User: A lone tryptophan sits in a loop of this site, among greasy and acidic side chains. The target is a PqqD family protein from Acetobacteraceae, and the binder is a 64-residue minibinder.

Target: MPVEYEPAGAYRLSGVHRLSADLPRWINTTMSSMLYVSNAAVVASEQFDGELVVIQFDTGRYFSLSGMAMPAWQLLQSPVTRDAMLFALSQAAGDTAPEPAELASQLDALIEQLVAEALLIEAEAPGIAAVIEPFNYAAPRVDIYSDLADLVSLDPIHDVDAMMGWPRTGAA

Starting binder: NDFIEMLMEFLYEKFKRRLRRRFKKKFKDDGPPSPEVEEVVDRLVERMLEFFYERFVRRFFRRQ

Predicted complex (target, then binder):
Amino acid sequence: MPVEYEPAGAYRLSGVHRLSADLPRWINTTMSSMLYVSNAAVVASEQFDGELVVIQFDTGRYFSLSGMAMPAWQLLQSPVTRDAMLFALSQAAGDTAPEPAELASQLDALIEQLVAEALLIEAEAPGIAAVIEPFNYAAPRVDIYSDLADLVSLDPIHDVDAMMGWPRTGAA
Amino acid sequence: NDFIEMLMEFLYEKFKRRLRRRFKKKFKDDGPPSPEVEEVVDRLVERMLEFFYERFVRRFFRRQ
Repeated sequence: MPVEYEPAGAYRLSGVHRLSADLPRWINTTMSSMLYVSNAAVVASEQFDGELVVIQFDTGRYFSLSGMAMPAWQLLQSPVTRDAMLFALSQAAGDTAPEPAELASQLDALIEQLVAEALLIEAEAPGIAAVIEPFNYAAPRVDIYSDLADLVSLDPIHDVDAMMGWPRTGAA
Repeated sequence: NDFIEMLMEFLYEKFKRRLRRRFKKKFKDDGPPSPEVEEVVDRLVERMLEFFYERFVRRFFRRQ
């Protein structure tokens, strides 16, 4: 195994090209050692009764995470690499885990979706690793709702009169 | 500031109402929401208000 604890070169490129929903391909080839963490400044989450709800305040989107997405989100409350998540999820799922390639594929798709929704950011340094409880594996699922978009997407200072007429009609 | 307070009260009412509706539809309970649902709603609304208060204050300060 190469010593990837100090990938200064790739680390600097990742720092210059900040996370976005549409990352260039050359950045993706260097992001295997990338530290992901929840976008805590603009994201709140709560778990109860087997449901994990996540709200992104900049987009006004509400998310319901289930299956493997729940323990994955718990790991992401501290800076963590994709490979460390893969190991921790495999261990916590134990005999219920799918084949290693399937688990990896599902985790990669989940991370891509969470990045696309601006729920994750790149962390500069490792933190205290989160611990997840043993769980019975199920495929990750992210349900997306835009119930709050009309409330949070407006510029409050610029759109004062529009805010006084909130909320808008619609699916909300 | 009276404007900021009025805006925060407006957002409090709108966010709380929408979250209550979302959770009630999700669980399809016929009675009043459980204490756990109300507590989660209150925590989420508080976090949302903290976010918007900071955002409003920062924008107001920058425009001064």

Expert: Every structure and change in binding I describe is a computed prediction, with no measurement behind it.

User: Does changing the binder's F to W at position 10, in helix 1, and E to A at position 50, in helix 2, strengthen binding? The start has no reliable pose to show contacts.

Expert: No, predicted binding stays about the same. The pose remains uncertain, and the start stays the incumbent, our best design so far.

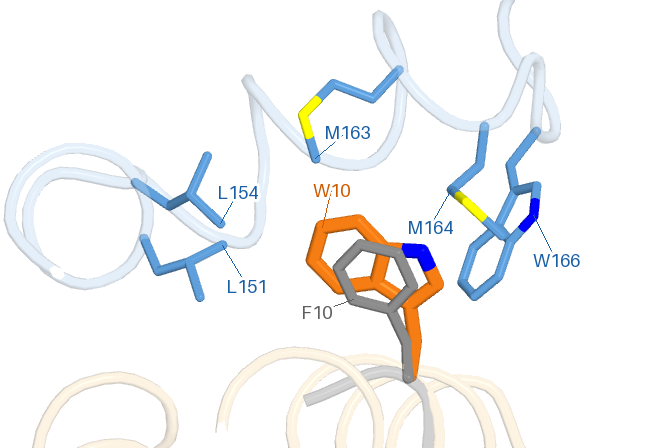
F to W at position 10 with target M163, M164 and W166, the old side chain gray, the new orange and the target's residues blue. These views use one predicted model apiece and draw its polar contacts as dashes; the discussion ignores those that don't recur across predictions.

User: How would you describe the impact of L to Q at position 19, in helix 1?

Expert: Negative, the prediction suggests. Neither version settles convincingly on the target, so contacts cannot explain it.

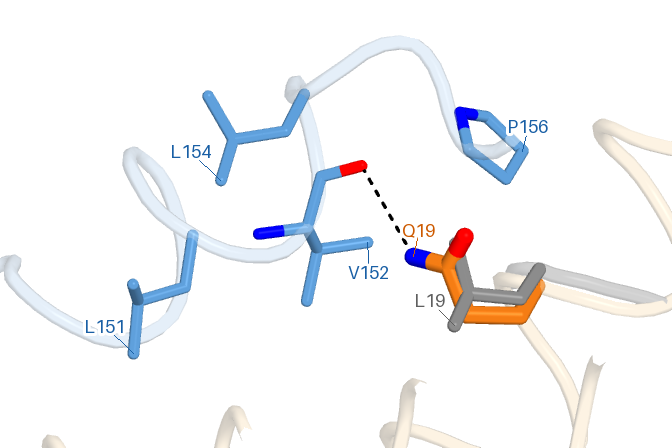
L to Q at position 19 with target L151 and V152, the old binder overlaid on the new pose.

User: Imagine only K to E at position 14, also in helix 1. How would affinity compare?

Expert: Predicted affinity is higher, making this the incumbent. A credible pose emerges, with binder E14 against target L151. Glutamate may steady this strongly positive helix by pairing with its nearby arginines.

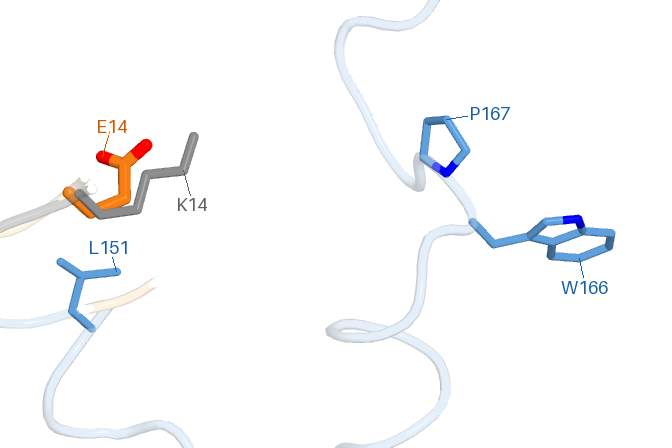
K to E at position 14, with target L151 and W166.

User: Binder V37, in helix 2, rests on target F48. True or false: V to L at position 37 loosens binding.

Expert: False; modelled binding is far tighter, and this design becomes the incumbent. L37 still meets F48, while binder R22 gains target D147, and binder F27 gains target E51 and V53. Binder K26 stops packing against E51. The longer side chain may seat this end of the binder better.

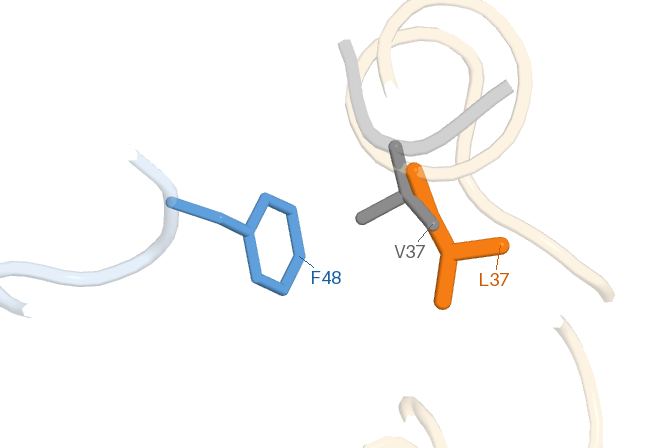
V to L at position 37, with target F48.

User: Binder R47, in helix 2, hydrogen-bonds to the target backbone at A40 and V43 and lies against A44 and F57. Might R to A at position 47 bind more poorly?

Expert: Yes, poorer binding is expected. Alanine only grazes A44 and F57 and loses the hydrogen bonds. Arginine's reach and charged tip probably matter.

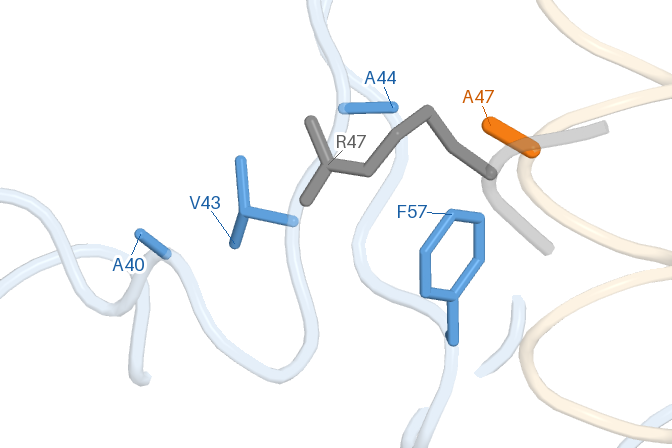
R to A at position 47, with target A40, V43, A44 and F57.

User: Does G to S at position 31, with M to F at position 48, strengthen binding? The binder's loop G31 has no lasting contact; its M48, in helix 2, touches target I55, F57 and L148.

Expert: No, predicted binding weakens. S31 finds no partner, and the new phenylalanine keeps target F57 but trades I55 and L148 for V152. Binder F23 also loses target F48 and Y62. The ring may fit badly, though this design alone cannot separate the substitutions.

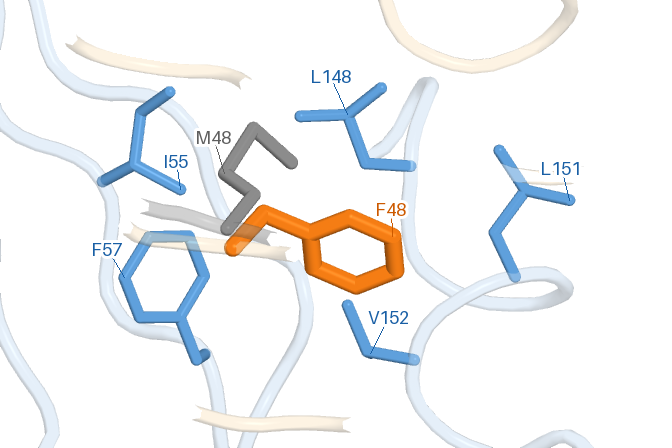
M to F at position 48, with target I55, F57, L148 and V152.

User: What is the impact of F to L at both positions 23 and 52? Binder F23, in helix 1, contacts target F48, V53 and Y62; binder F52, in helix 2, contacts target V152.

Expert: Positive, by prediction, and both enter the incumbent. L23 keeps only V53, and L52 just brushes target F57 and V152. Binder F15, L19 and L44 gain target V152, Y62 and V53 respectively, though some contacts go, including binder R47's bond to target A40. Smaller side chains may let their neighbors settle closer, but neither earns separate credit.

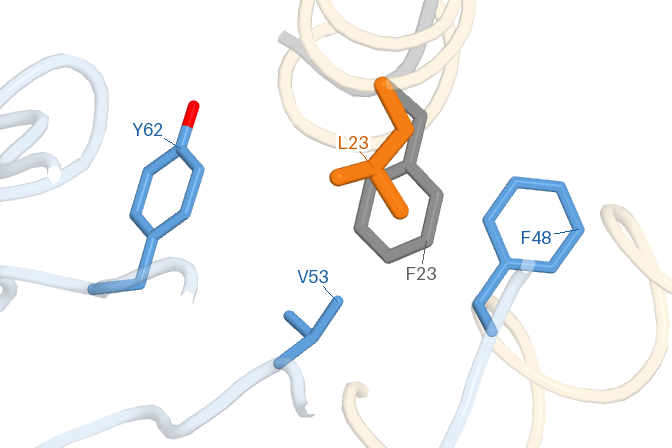
F to L at position 23, with target F48, V53 and Y62.

User: Imagine M to F at position 48 alone, where methionine still touches target I55, F57 and L148. How would affinity compare?

Expert: Computed affinity is lower than the incumbent's. The ring again exchanges I55 and L148 for target V152, suggesting that flexible methionine fits this hydrophobic patch better.

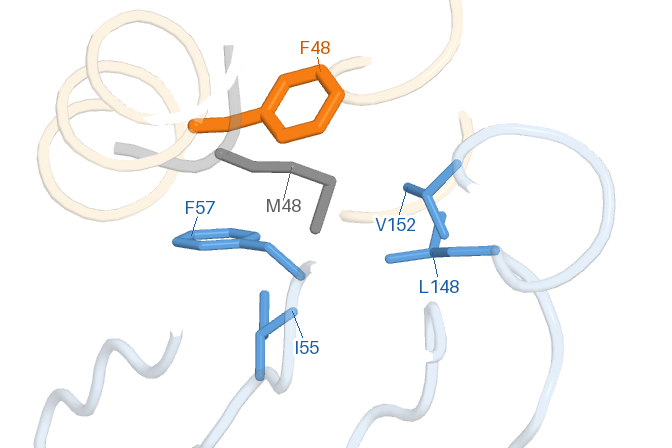
M to F at position 48, with target I55, F57, L148 and V152.

User: Binder F10 leans on the target's tryptophan, W166, and binder L23 on target V53. True or false: F to L at position 10, with L to M at position 23, binds less tightly.

Expert: False; predicted binding is roughly equal, so the incumbent stays. L10 loses W166, while M23 moves to target F48 and Y62 and binder F27 picks up V53. Losses and gains may cancel.

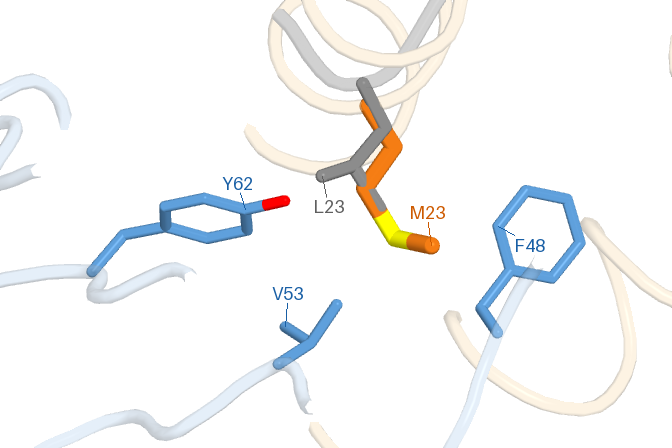
L to M at position 23, with target F48, V53 and Y62.

User: In helix 2, binder E36 touches target F48, and binder L52 skims target F57 and V152. Might E to R at position 36, with L to T at position 52, bind more poorly?

Expert: No, similar binding is expected, and neither is kept. R36 retains F48, adding a salt bridge to target E46 and a hydrogen bond to the backbone of target Q47. T52 has no steady partner. Binder R63 gains a salt bridge to target D155 as binder R55 loses one to target D58, so the changes may offset each other.

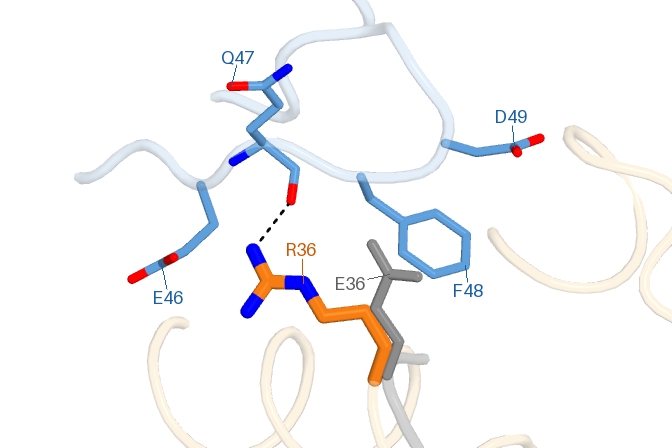
E to R at position 36, with target E46, Q47 and F48.

User: Does P to E at position 32, a loop residue with no lasting target contact, strengthen binding?

Expert: No, modelled binding hardly moves, and the incumbent stands. Glutamate makes no steady contact either, probably because it lies too far from the target.

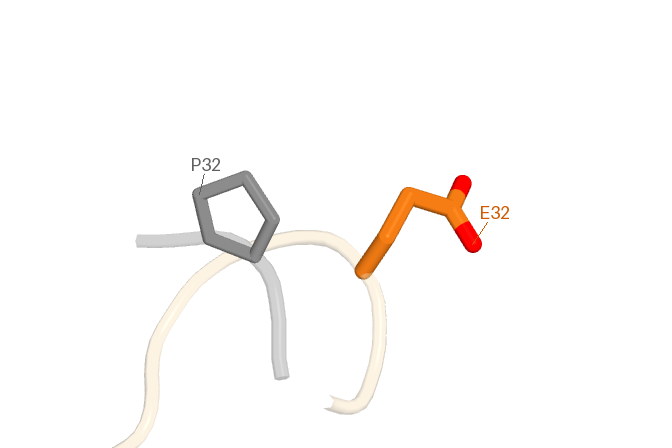
P to E at position 32, with no target residue near enough to draw.

User: How would you describe F to R at position 10 together with L to A at position 37? The old residues touch target W166 and F48, respectively.

Expert: Strongly negative, according to the prediction. R10 hydrogen-bonds to the target backbone at M163, M164 and W166, but sits near the like charge of target R168. A37 still touches F48, while binder F3 and F27 lose target M163 and D49, respectively. Repulsion, thinner packing or both could be responsible.

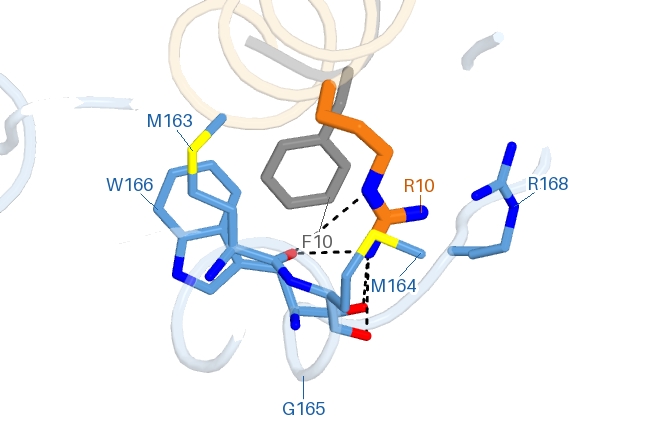
F to R at position 10 with target M164, W166 and R168, the old binder overlaid on the new pose.

User: Imagine L to E at position 19 and R to V at position 47. Binder L19 meets target Y62, and binder R47 meets target A44 and F57. How would affinity compare?

Expert: Predicted affinity is far lower, and no trustworthy pose remains. A charge at a packing position and the loss of arginine could each contribute.

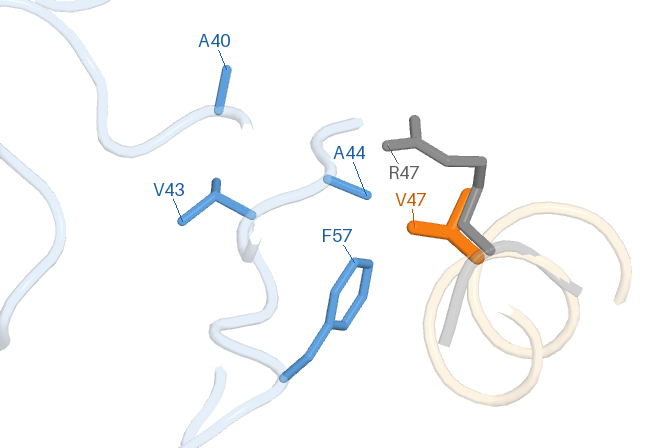
R to V at position 47 with target A44 and F57, the variant overlaid on the earlier pose.

User: Binder L11, in helix 1, nestles against target L151. True or false: L to E at position 11 weakens binding.

Expert: True, it is predicted to bind far less tightly. E11 only grazes target L151 and P156. Along the helix, binder F3 loses target M163, R18 its bond to the backbone of target D147, and L19 target Y62. A carboxylate facing this greasy patch probably unsettles the helix's fit.

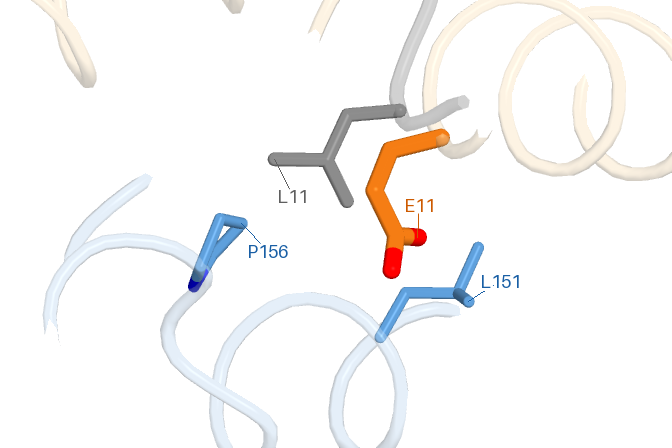
L to E at position 11 with target L151 and P156, the old binder overlaid on the new pose.

User: Might R to M at position 47 bind more poorly? The arginine lies along target A44 and F57.

Expert: Yes, poorer binding is expected. Methionine keeps both contacts, so they don't explain the loss. Arginine's positive charge may suit this acidic target.

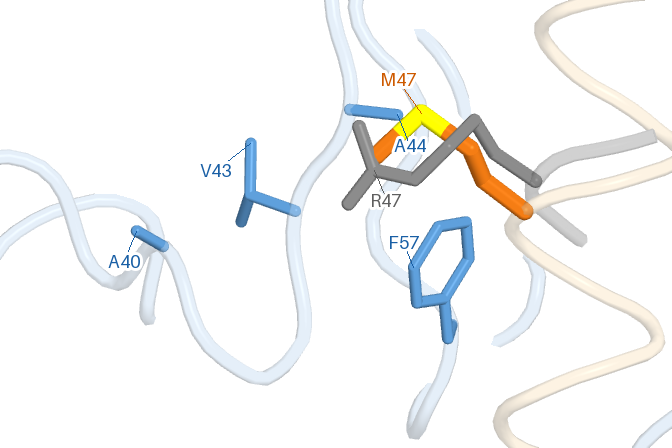
R to M at position 47, with target A44 and F57.

User: Does F to Y at position 10, with L to M at position 19, strengthen binding? The old residues contact target W166 and Y62, respectively.

Expert: Yes, predicted binding strengthens, giving a new incumbent. Both residues keep their partners, so the contacts reveal neither the reason nor which substitution helps.

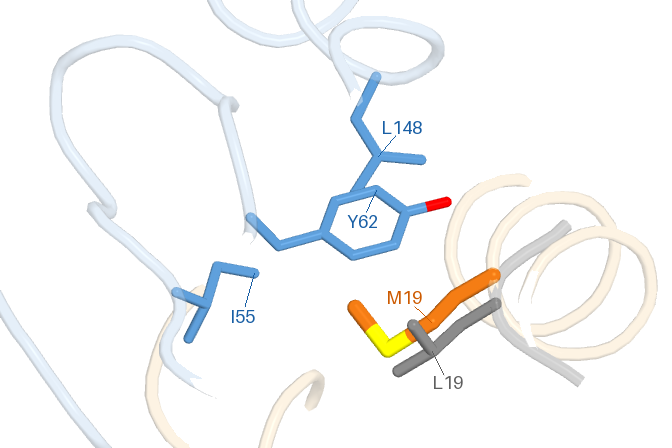
L to M at position 19, with target I55, Y62 and L148.

User: Which design is best overall?

Expert: This incumbent, predicted to bind far better than the start. It carries Y10, E14, M19, L23, L37 and L52.

Final binder: NDFIEMLMEYLYEEFKRRMRRRLKKKFKDDGPPSPELEEVVDRLVERMLEFLYERFVRRFFRRQ

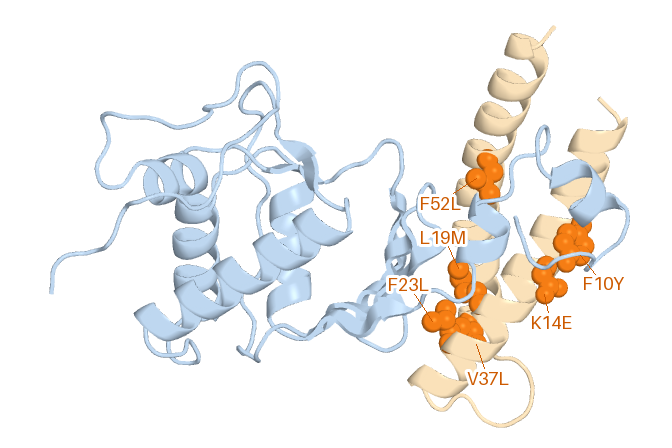
The final complex, target pale blue and binder pale orange, with side chains that differ from the start as orange spheres.

User: What does this target want from a binder?

Expert: The predictions favor a hydrophobic face across both helices: an aromatic at position 10 for target W166, leucine at 11 for target L151, a nonpolar chain at 19 for target Y62, leucine at 37 for target F48, and methionine at 48 for target I55 and F57. Leucines at 23 and 52 are favored as a pair, as are tyrosine at 10 and methionine at 19.

Around that face, they favor glutamate at 14 and arginine at 47. Binder R18, R22, R43 and R55 form modelled salt bridges with target D150, D147, E46 and D58, though no substitution tests them.

They disfavor glutamate at 11, glutamine at 19, phenylalanine at 48, and alanine or methionine at 47. Arginine at 10 with alanine at 37, and glutamate at 19 with valine at 47, are combinations predicted to cost heavily.